The surface that the binder covers on its target, a phospholipase from Prochlorococcus marinus, is mainly one face of a helix near the C-terminus, where acidic side chains lie among aromatic and aliphatic ones. The binder is a 94-residue minibinder that meets this face with its third and fourth helices. All structures and binding effects described here are computational predictions, not measurements.

Target sequence: MNLGAANVWSNFSYGYRNESPSGWLLNPDRSRLILFTRNEKSTRNNIMIFAHKYYANDLGEPSAIKSSSQMHLEKAWDKWHDLQLEGWTFEELELPESA

Starting binder sequence: QKKKKLDDEDDDEDEEFTEEEEAIVEGFFAEFGLKGFLRKYKNNPNKAYDLAFQFFLQYIKKKGLSVKTKKRLRKLFKRRFRRNLKKVLEEEEQ

Structure prediction before any mutation:
């Protein structure tokens, strides 16, 4: 566990490296996940971001997709930041085996 | 193309912020050193914004604020960040 407060300035890399919100956010009670991914069919002039909502299992990992939505880049950043303000945390997770 | 009717987050230019809310954002910008930061990173505004916001999130986490207040602070943060970035860019035109 990182000491957080003393090294808050060193946490910039995950957000700074991405030109769009990307990755998993887990809600505070660990029951829901949202995966943000860039729609690779979108253009540089009109970047679109998927938000895929998942149920989370007992380990806080994605289990079943609940719903999906799509939004423009600026709105996606606002949503990403608002979720963090609501207590959602970034998680290093993999997609469940789909297919 | 600009079909944002599902987007309900808008910039309320007439939204009033309290002196305390303004002080929180101004206090962060002073502690963070926003002007120097922007002069260094002005060519990557989206990345600069997200990075500054991550530090702001940590700054306000300890203040015991309601979610509603935190979202108000995000709106104020966004507005003031953009204002400062605009000023830095205008200084570079000289």
């Amino acid at each position: 566990m990182n000491l957080g407060a003393a090294n808050v300035w060193s946490n910039f890399s995950y957000g700074y490296r991405n030109e769009s919100p990307s990755g998993w956010l887990l809600n505070p009670d660990r029951s829901r996940l949202i995966l943000f991914t860039r729609n690779e069919k979108s253009t540089r002039n009109n970047i679109m971001i998927f938000a895929h909502k998942y149920y989370a299992n007992d380990l806080g990992e994605p289990s079943a997709i609940k719903s999906s939505s799509q939004m423009h880049l600026e709105k996606a950043w606002d949503k990403w930041h608002d979720l963090q303000l609501e207590g959602w945390t970034f998680e290093e997770l993999e997609l469940p085996e789909s297919a | 193309q600009k079909k944002k009717k599902l987007d309900d987050e808008d910039d309320d230019e007439d939204e009033e912020f309290t002196e305390e809310e303004e002080a929180i954002v101004e206090g962060f910008f002073a502690e963070f050193g926003l002007k120097g930061f922007l002069r260094k990173y002005k060519n990557n505004p989206n990345k600069a914004y997200d990075l500054a916001f991550q530090f702001f999130l940590q700054y306000i986490k300890k203040k015991g604020l309601s979610v509603k207040t935190k979202k108000r602070l995000r709106k104020l943060f966004k507005r003031r960040f953009r204002r400062n970035l605009k000023k830095v860019l205008e200084e570079e035109e000289q």

In the starting model, binder helix 3 lies against target Trp77, His81, Gln84 and Leu85, while basic residues of helix 4 form salt bridges with target Glu74, Asp78, Asp82 and Glu86. Each trial alters the binder and is compared with the best design so far, initially the starting design.

In trial 1, carrying Glu9→Asp, the binder is predicted to attach to the target with about equal firmness. Glu9 lies in a binder loop and rests against target Lys75. Aspartate keeps the charge but is one methylene shorter, and it holds no stable contact in the shifted pose. The loop contact therefore seems dispensable, and the starting design is retained.

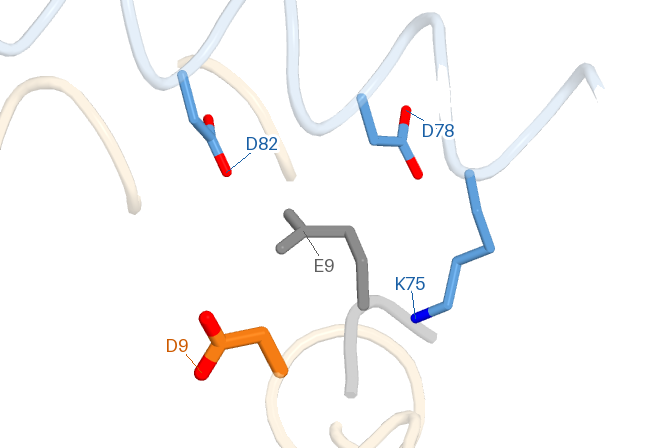
Glu9→Asp near target Lys75, Asp78 and Asp82, with the old side chain in gray, the new one in orange and target residues in blue. Each close-up shows one of several predicted models, with close polar atoms joined by dashes; the text follows the consensus of the predictions, so the two can differ.

In trial 2, Phe28→Leu + Arg82→Ser is expected to leave the binder binding less tightly. Phe28, in helix 1, has no persistent contact with the target, whereas Arg82, in helix 4, forms a salt bridge with target Glu74. The variant cannot be placed reliably on the target. Serine lacks the charge and reach for that bridge, but a smaller residue at position 28 might also disturb the binder's own packing. Neither substitution is kept.

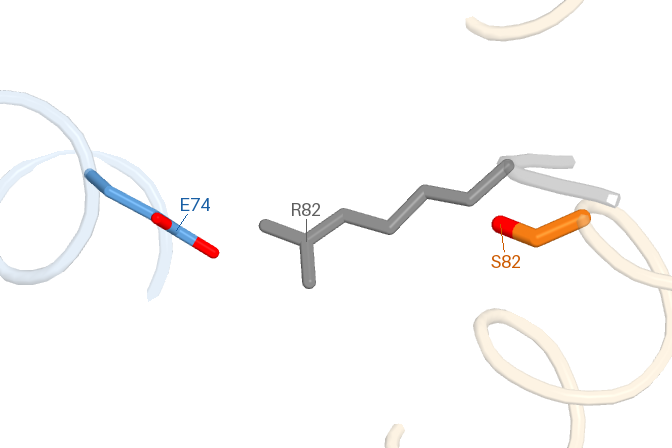
Arg82→Ser beside target Glu74.

In trial 3, with Glu9→Asp + Arg82→Ser installed, the design is predicted to be an inferior binder, and it is set aside. The original side chains meet target Lys75 and Glu74, respectively, and the variant's position on the target is uncertain. Because Glu9→Asp alone makes little difference, loss of the Arg82 salt bridge is the likelier cause.

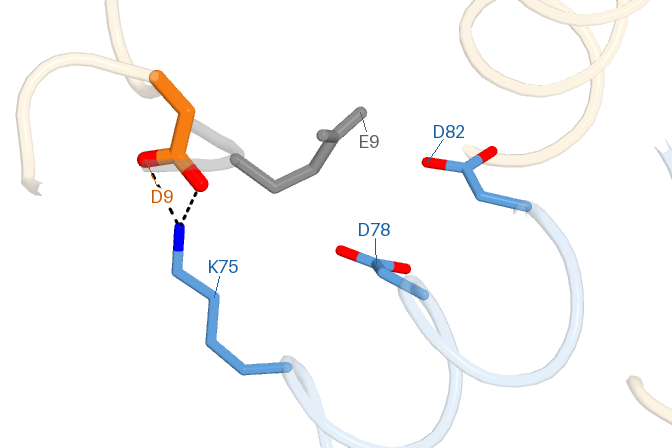
Glu9→Asp with target Lys75, Asp78 and Asp82.

In trial 4, the binder carrying Gln58→Glu + Lys71→Ser is computed to attach less firmly. Gln58, in helix 3, makes no lasting target contact. Lys71, in helix 4, lies against target Asp82 and Glu86 and pairs its charge with the latter. No dependable binding geometry emerges for the variant. Serine would forfeit the ion pair, and glutamate adds negative charge to a binder facing an acidic surface, so either could contribute. Both are discarded.

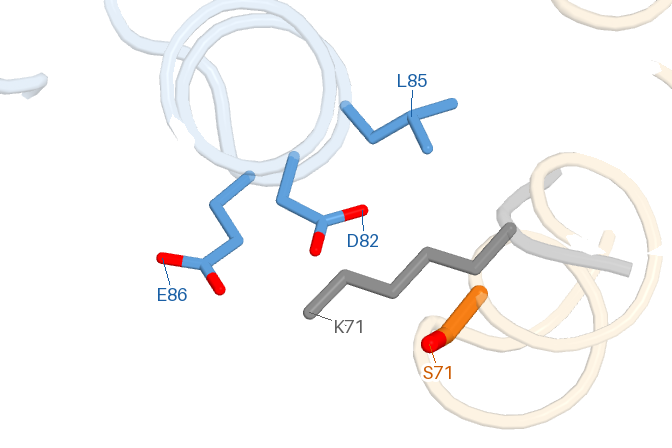
Lys71→Ser near target Asp82, Leu85 and Glu86.

In trial 5, Phe53→Arg leaves the binder binding far less tightly in the prediction. Phe53, in helix 3, presses against target His81 and Leu85, and with arginine in its place the complex is no longer well defined. Although the target helix is acidic overall, this spot probably calls for a flat nonpolar ring, and a charged group would be costly to bury there. Phenylalanine stays.

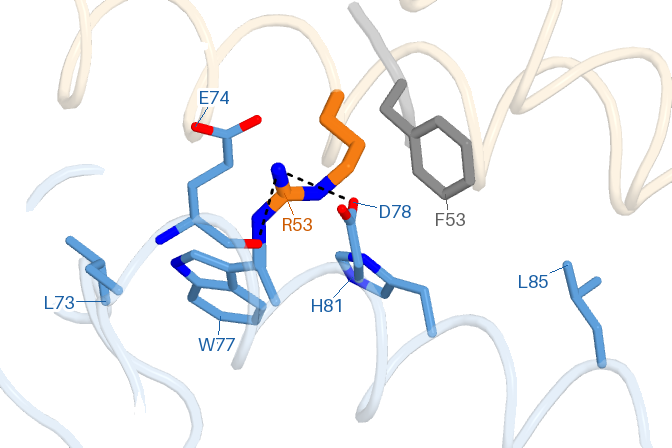
Phe53→Arg among target Trp77, Asp78, His81 and Leu85.

In trial 6, installing Asp7→Asn + Lys71→Glu gives what is modelled as a far inferior binder. Asp7 is a loop residue with no regular partner on the target, while Lys71 supplies the salt bridge to target Glu86. The variant finds no convincing placement and is dropped. Repulsion of the new glutamate by target Asp82 and Glu86 is a plausible explanation, though the two substitutions are not tested separately.

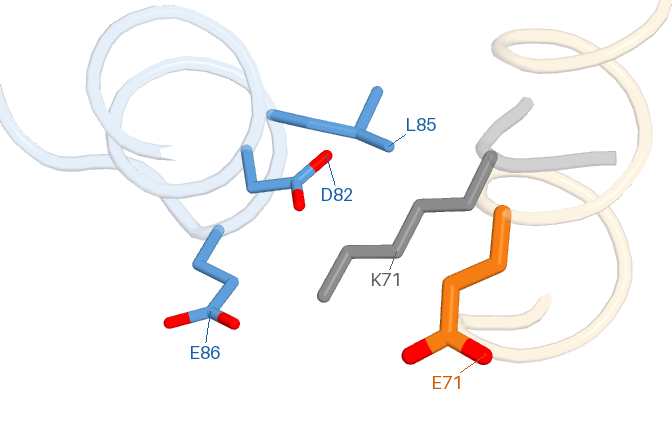
Lys71→Glu facing target Asp82, Leu85 and Glu86.

In trial 7, carrying Phe55→His + Lys70→Tyr, the binder is expected to attach less firmly. Phe55, in helix 3, touches target Trp9, and Lys70, in helix 4, lies along target Leu85, presumably through its aliphatic stem. Histidine is more polar than phenylalanine, and tyrosine is bulkier and stiffer than lysine. Either could upset the packing, but the variant's pose is too uncertain to tell which. The pair is not kept.

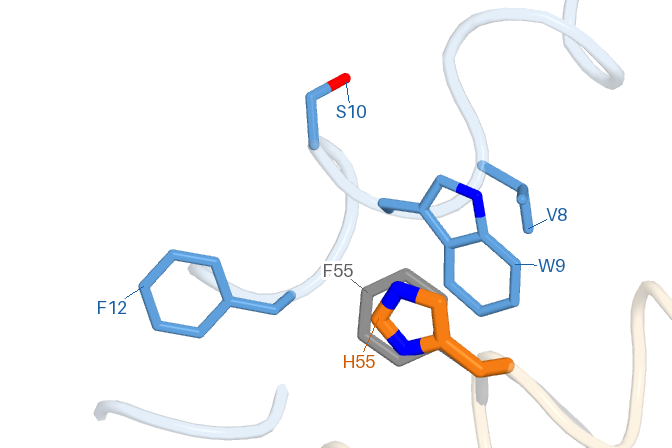
Phe55→His near target Val8, Trp9 and Phe12, with the variant laid onto the earlier design's pose.

In trial 8, Asp7→Trp is predicted to leave the binder binding about as tightly. Where the aspartate has no stable contact, the large indole reaches target Ala51, Met71 and Lys79, and the pose shifts. These added contacts bring no evident benefit, perhaps because ordering a flexible, highly charged loop offsets them. The starting design remains the best design so far.

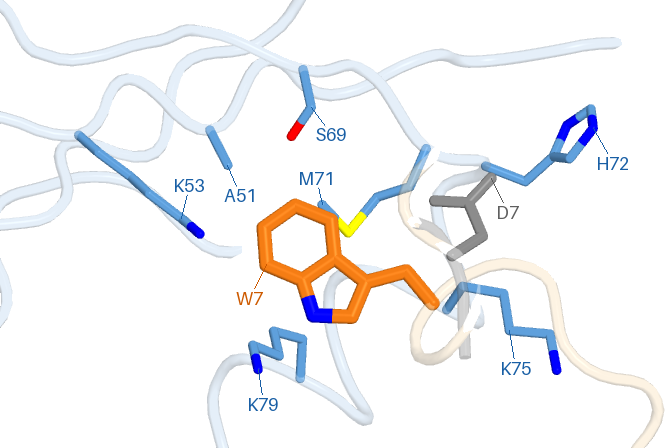
Asp7→Trp with target Ala51, Met71 and Lys79.

In trial 9, with Lys47→Arg installed, the design is predicted to be a superior binder. Lys47, in helix 3, only grazes Asn18 and Glu19 in a target loop, whereas arginine settles against target Arg17. The pose adjusts, and binder Asn46 gains a hydrogen bond to the backbone of target Glu19 as well as contact with target Trp77. The charge is unchanged, so the gain may come from the broader, planar guanidinium group and the reseating of this end of the helix. This variant becomes the best design so far.

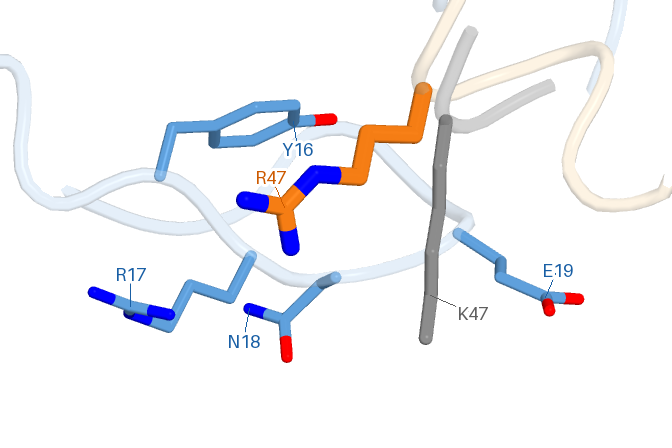
Lys47→Arg beside target Tyr16, Arg17, Asn18 and Glu19.

In trial 10, the binder carrying Arg82→Glu is computed to attach far less firmly. The substitution puts an acid in place of the salt-bridge partner of target Glu74, and no reliable complex results. Together with the serine variants, this suggests that position 82 needs a positive charge, with reversal adding repulsion to the loss of the bridge. Arg82 is retained.

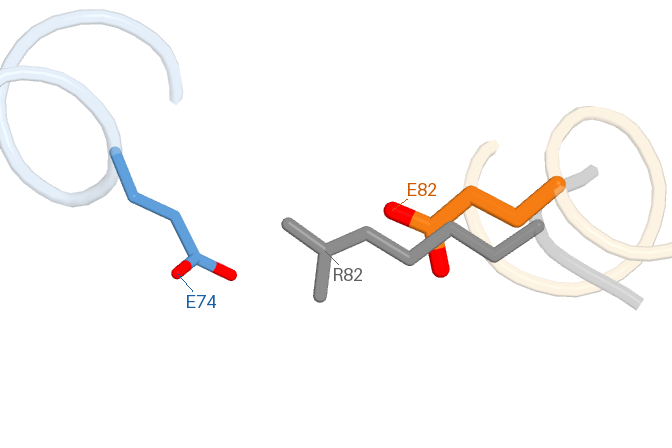
Arg82→Glu opposite target Glu74.

In trial 11, Glu31→Pro + Phe53→Gln is expected to leave the binder binding far less tightly. Glu31, in helix 1, merely brushes target Met1 and Asn2, while Phe53 covers target His81 and Leu85. The variant has no well-defined placement. Glutamine gives up the aromatic surface, and proline can disrupt a helix, so the loss cannot be assigned to one of them. Neither is carried forward.

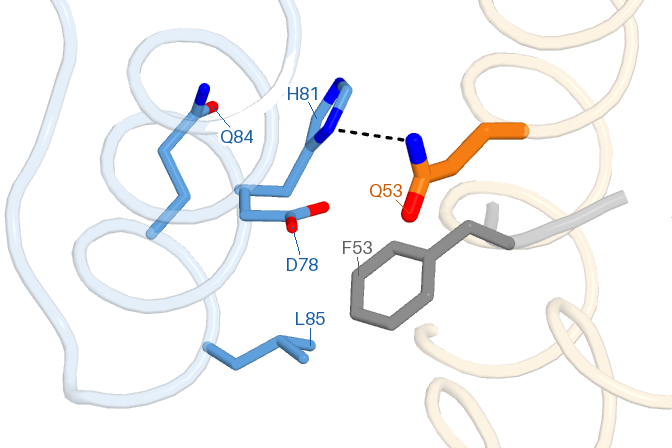
Phe53→Gln near target Asp78, His81, Gln84 and Leu85.

In trial 12, installing Asn46→Tyr + Leu57→His gives what is modelled as a far superior binder. Both positions are in helix 3. Tyr46 gives up the asparagine's hydrogen bond to the target backbone but lies against target Glu19, Leu73 and Trp77, with Leu73 a new partner. His57 meets target Gln84 and Leu85, as the leucine does. In the shifted pose, binder Val67 picks up contact with target Glu86, and Arg47 leaves target Arg17. The tyrosine ring may fill a largely nonpolar site better, and histidine may suit the partly polar surroundings of target Gln84, but their shares of the gain are unresolved. Both join Arg47 in the best design so far.

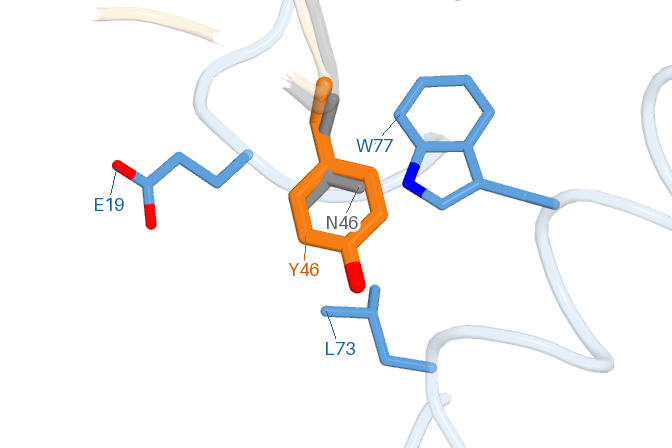
Asn46→Tyr against target Glu19, Leu73 and Trp77.

In trial 13, carrying Asp8→Asn + Phe53→Leu, the binder is predicted to attach far less firmly. Asp8, in a loop, makes only glancing contact with target Lys75, whereas Phe53 now spans target His81, Gln84 and Leu85. The variant's binding mode is unresolved, and it is discarded. Leucine is nonpolar but smaller and not flat, so hydrophobicity alone may be insufficient at position 53, although an effect of Asp8→Asn is not excluded.

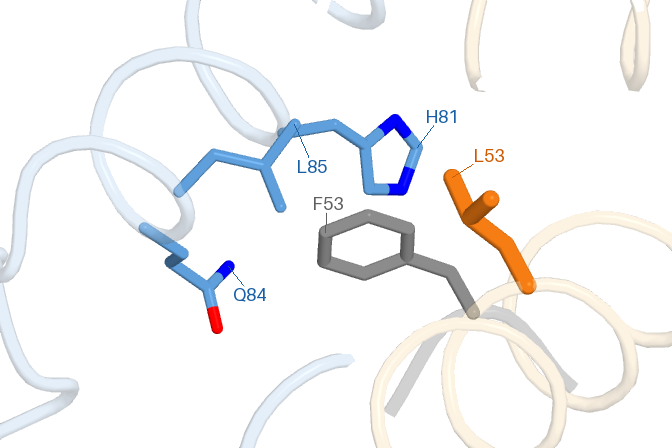
Phe53→Leu with target His81, Gln84 and Leu85.

In trial 14, Gly27→Glu + Lys86→Ala leaves the binder binding about as tightly in the prediction. Binder positions 27, in helix 1, and 86, in helix 4, have no persistent target contact before or after, although the pose moves. The binder becomes more negative without an evident penalty, which suggests that charge matters chiefly where it faces the target. The pair is not adopted.

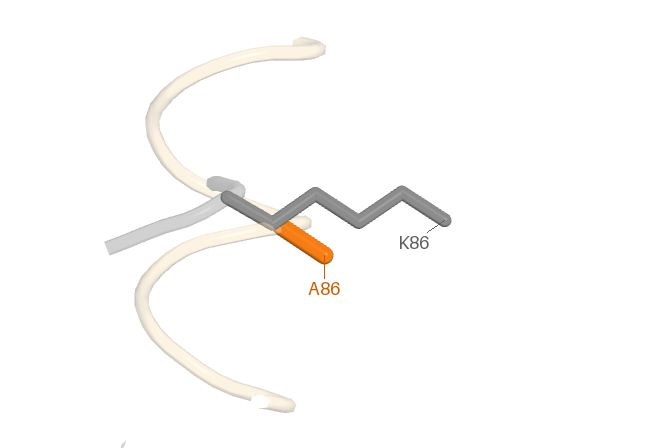
Lys86→Ala, with no target residue close enough to be drawn.

In trial 15, with Lys71→Asn installed, the design is expected to be a far inferior binder. Asparagine is short and neutral, so it cannot reproduce the lysine's salt bridge to target Glu86 and is unlikely to match its packing against target Asp82. The variant cannot be positioned with confidence. This single substitution shows the importance of Lys71 in the models, consistent with the serine and glutamate variants, and the lysine stays.

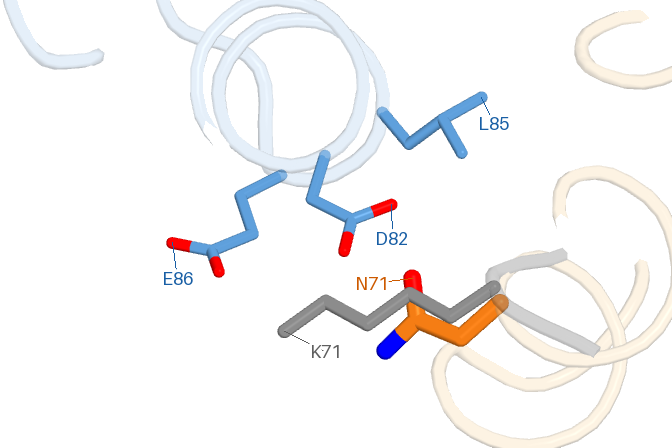
Lys71→Asn near target Asp82, Leu85 and Glu86, with the variant laid onto the earlier design's pose.

In trial 16, the binder carrying Asn43→Asp is computed to attach with about equal firmness. Position 43 is in a binder loop, and neither side chain keeps a contact with the target, although the pose shifts. The added charge apparently has no partner to attract or repel, and the substitution is not kept.

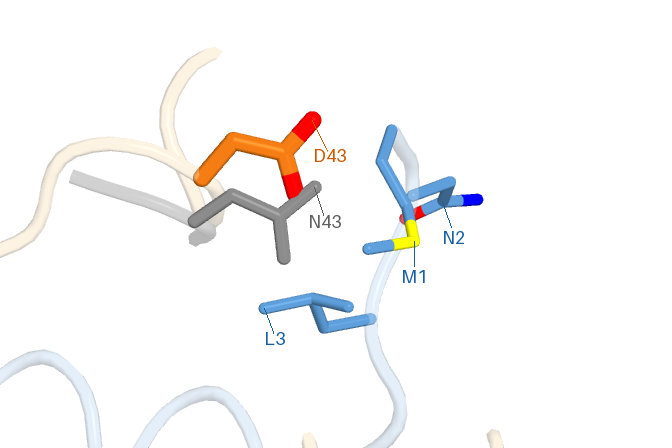
Asn43→Asp near target Met1, Asn2 and Leu3, with the old binder laid onto the new pose.

The best design overall is that of trial 12, which combines Asn46→Tyr + Lys47→Arg + Leu57→His. It is predicted to bind far better than the starting design, and its interface is modelled with confidence.

Final binder sequence: QKKKKLDDEDDDEDEEFTEEEEAIVEGFFAEFGLKGFLRKYKNNPYRAYDLAFQFFHQYIKKKGLSVKTKKRLRKLFKRRFRRNLKKVLEEEEQ

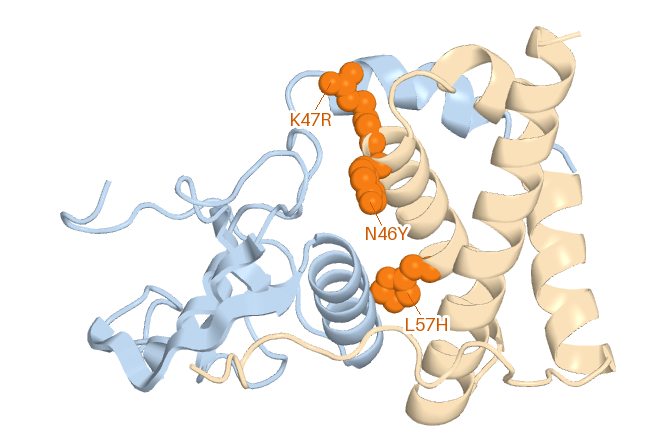
The final complex, with the target in pale blue, the binder in pale orange and side chains that differ from the start as orange spheres.

Against this target, the predictions favor aromatic packing from helix 3 alongside a row of long, basic side chains from helix 4. Binder position 53 prefers phenylalanine over target His81, Gln84 and Leu85. Tyrosine at 46, on target Glu19, Leu73 and Trp77, is favored jointly with histidine at 57, on target Gln84 and Leu85. Arginine is preferred to lysine at 47, where it finally rests on target Tyr16. In helix 4, the predictions favor keeping Lys71 opposite target Glu86 and Arg82 opposite target Glu74. Binder Arg74 and Lys78 supply further salt bridges to the acidic face, and binder Asp50 and Gln54 hydrogen-bond to target His81 and Gln84, respectively, though none of these is varied here.

The changes to avoid, by these predictions, are removing or reversing the charge at binder positions 71 and 82 and replacing the ring at 53 with a charged side chain, or probably with a polar or smaller aliphatic one. The tested changes in the N-terminal loop and at positions out of contact with the target offer no predicted gain.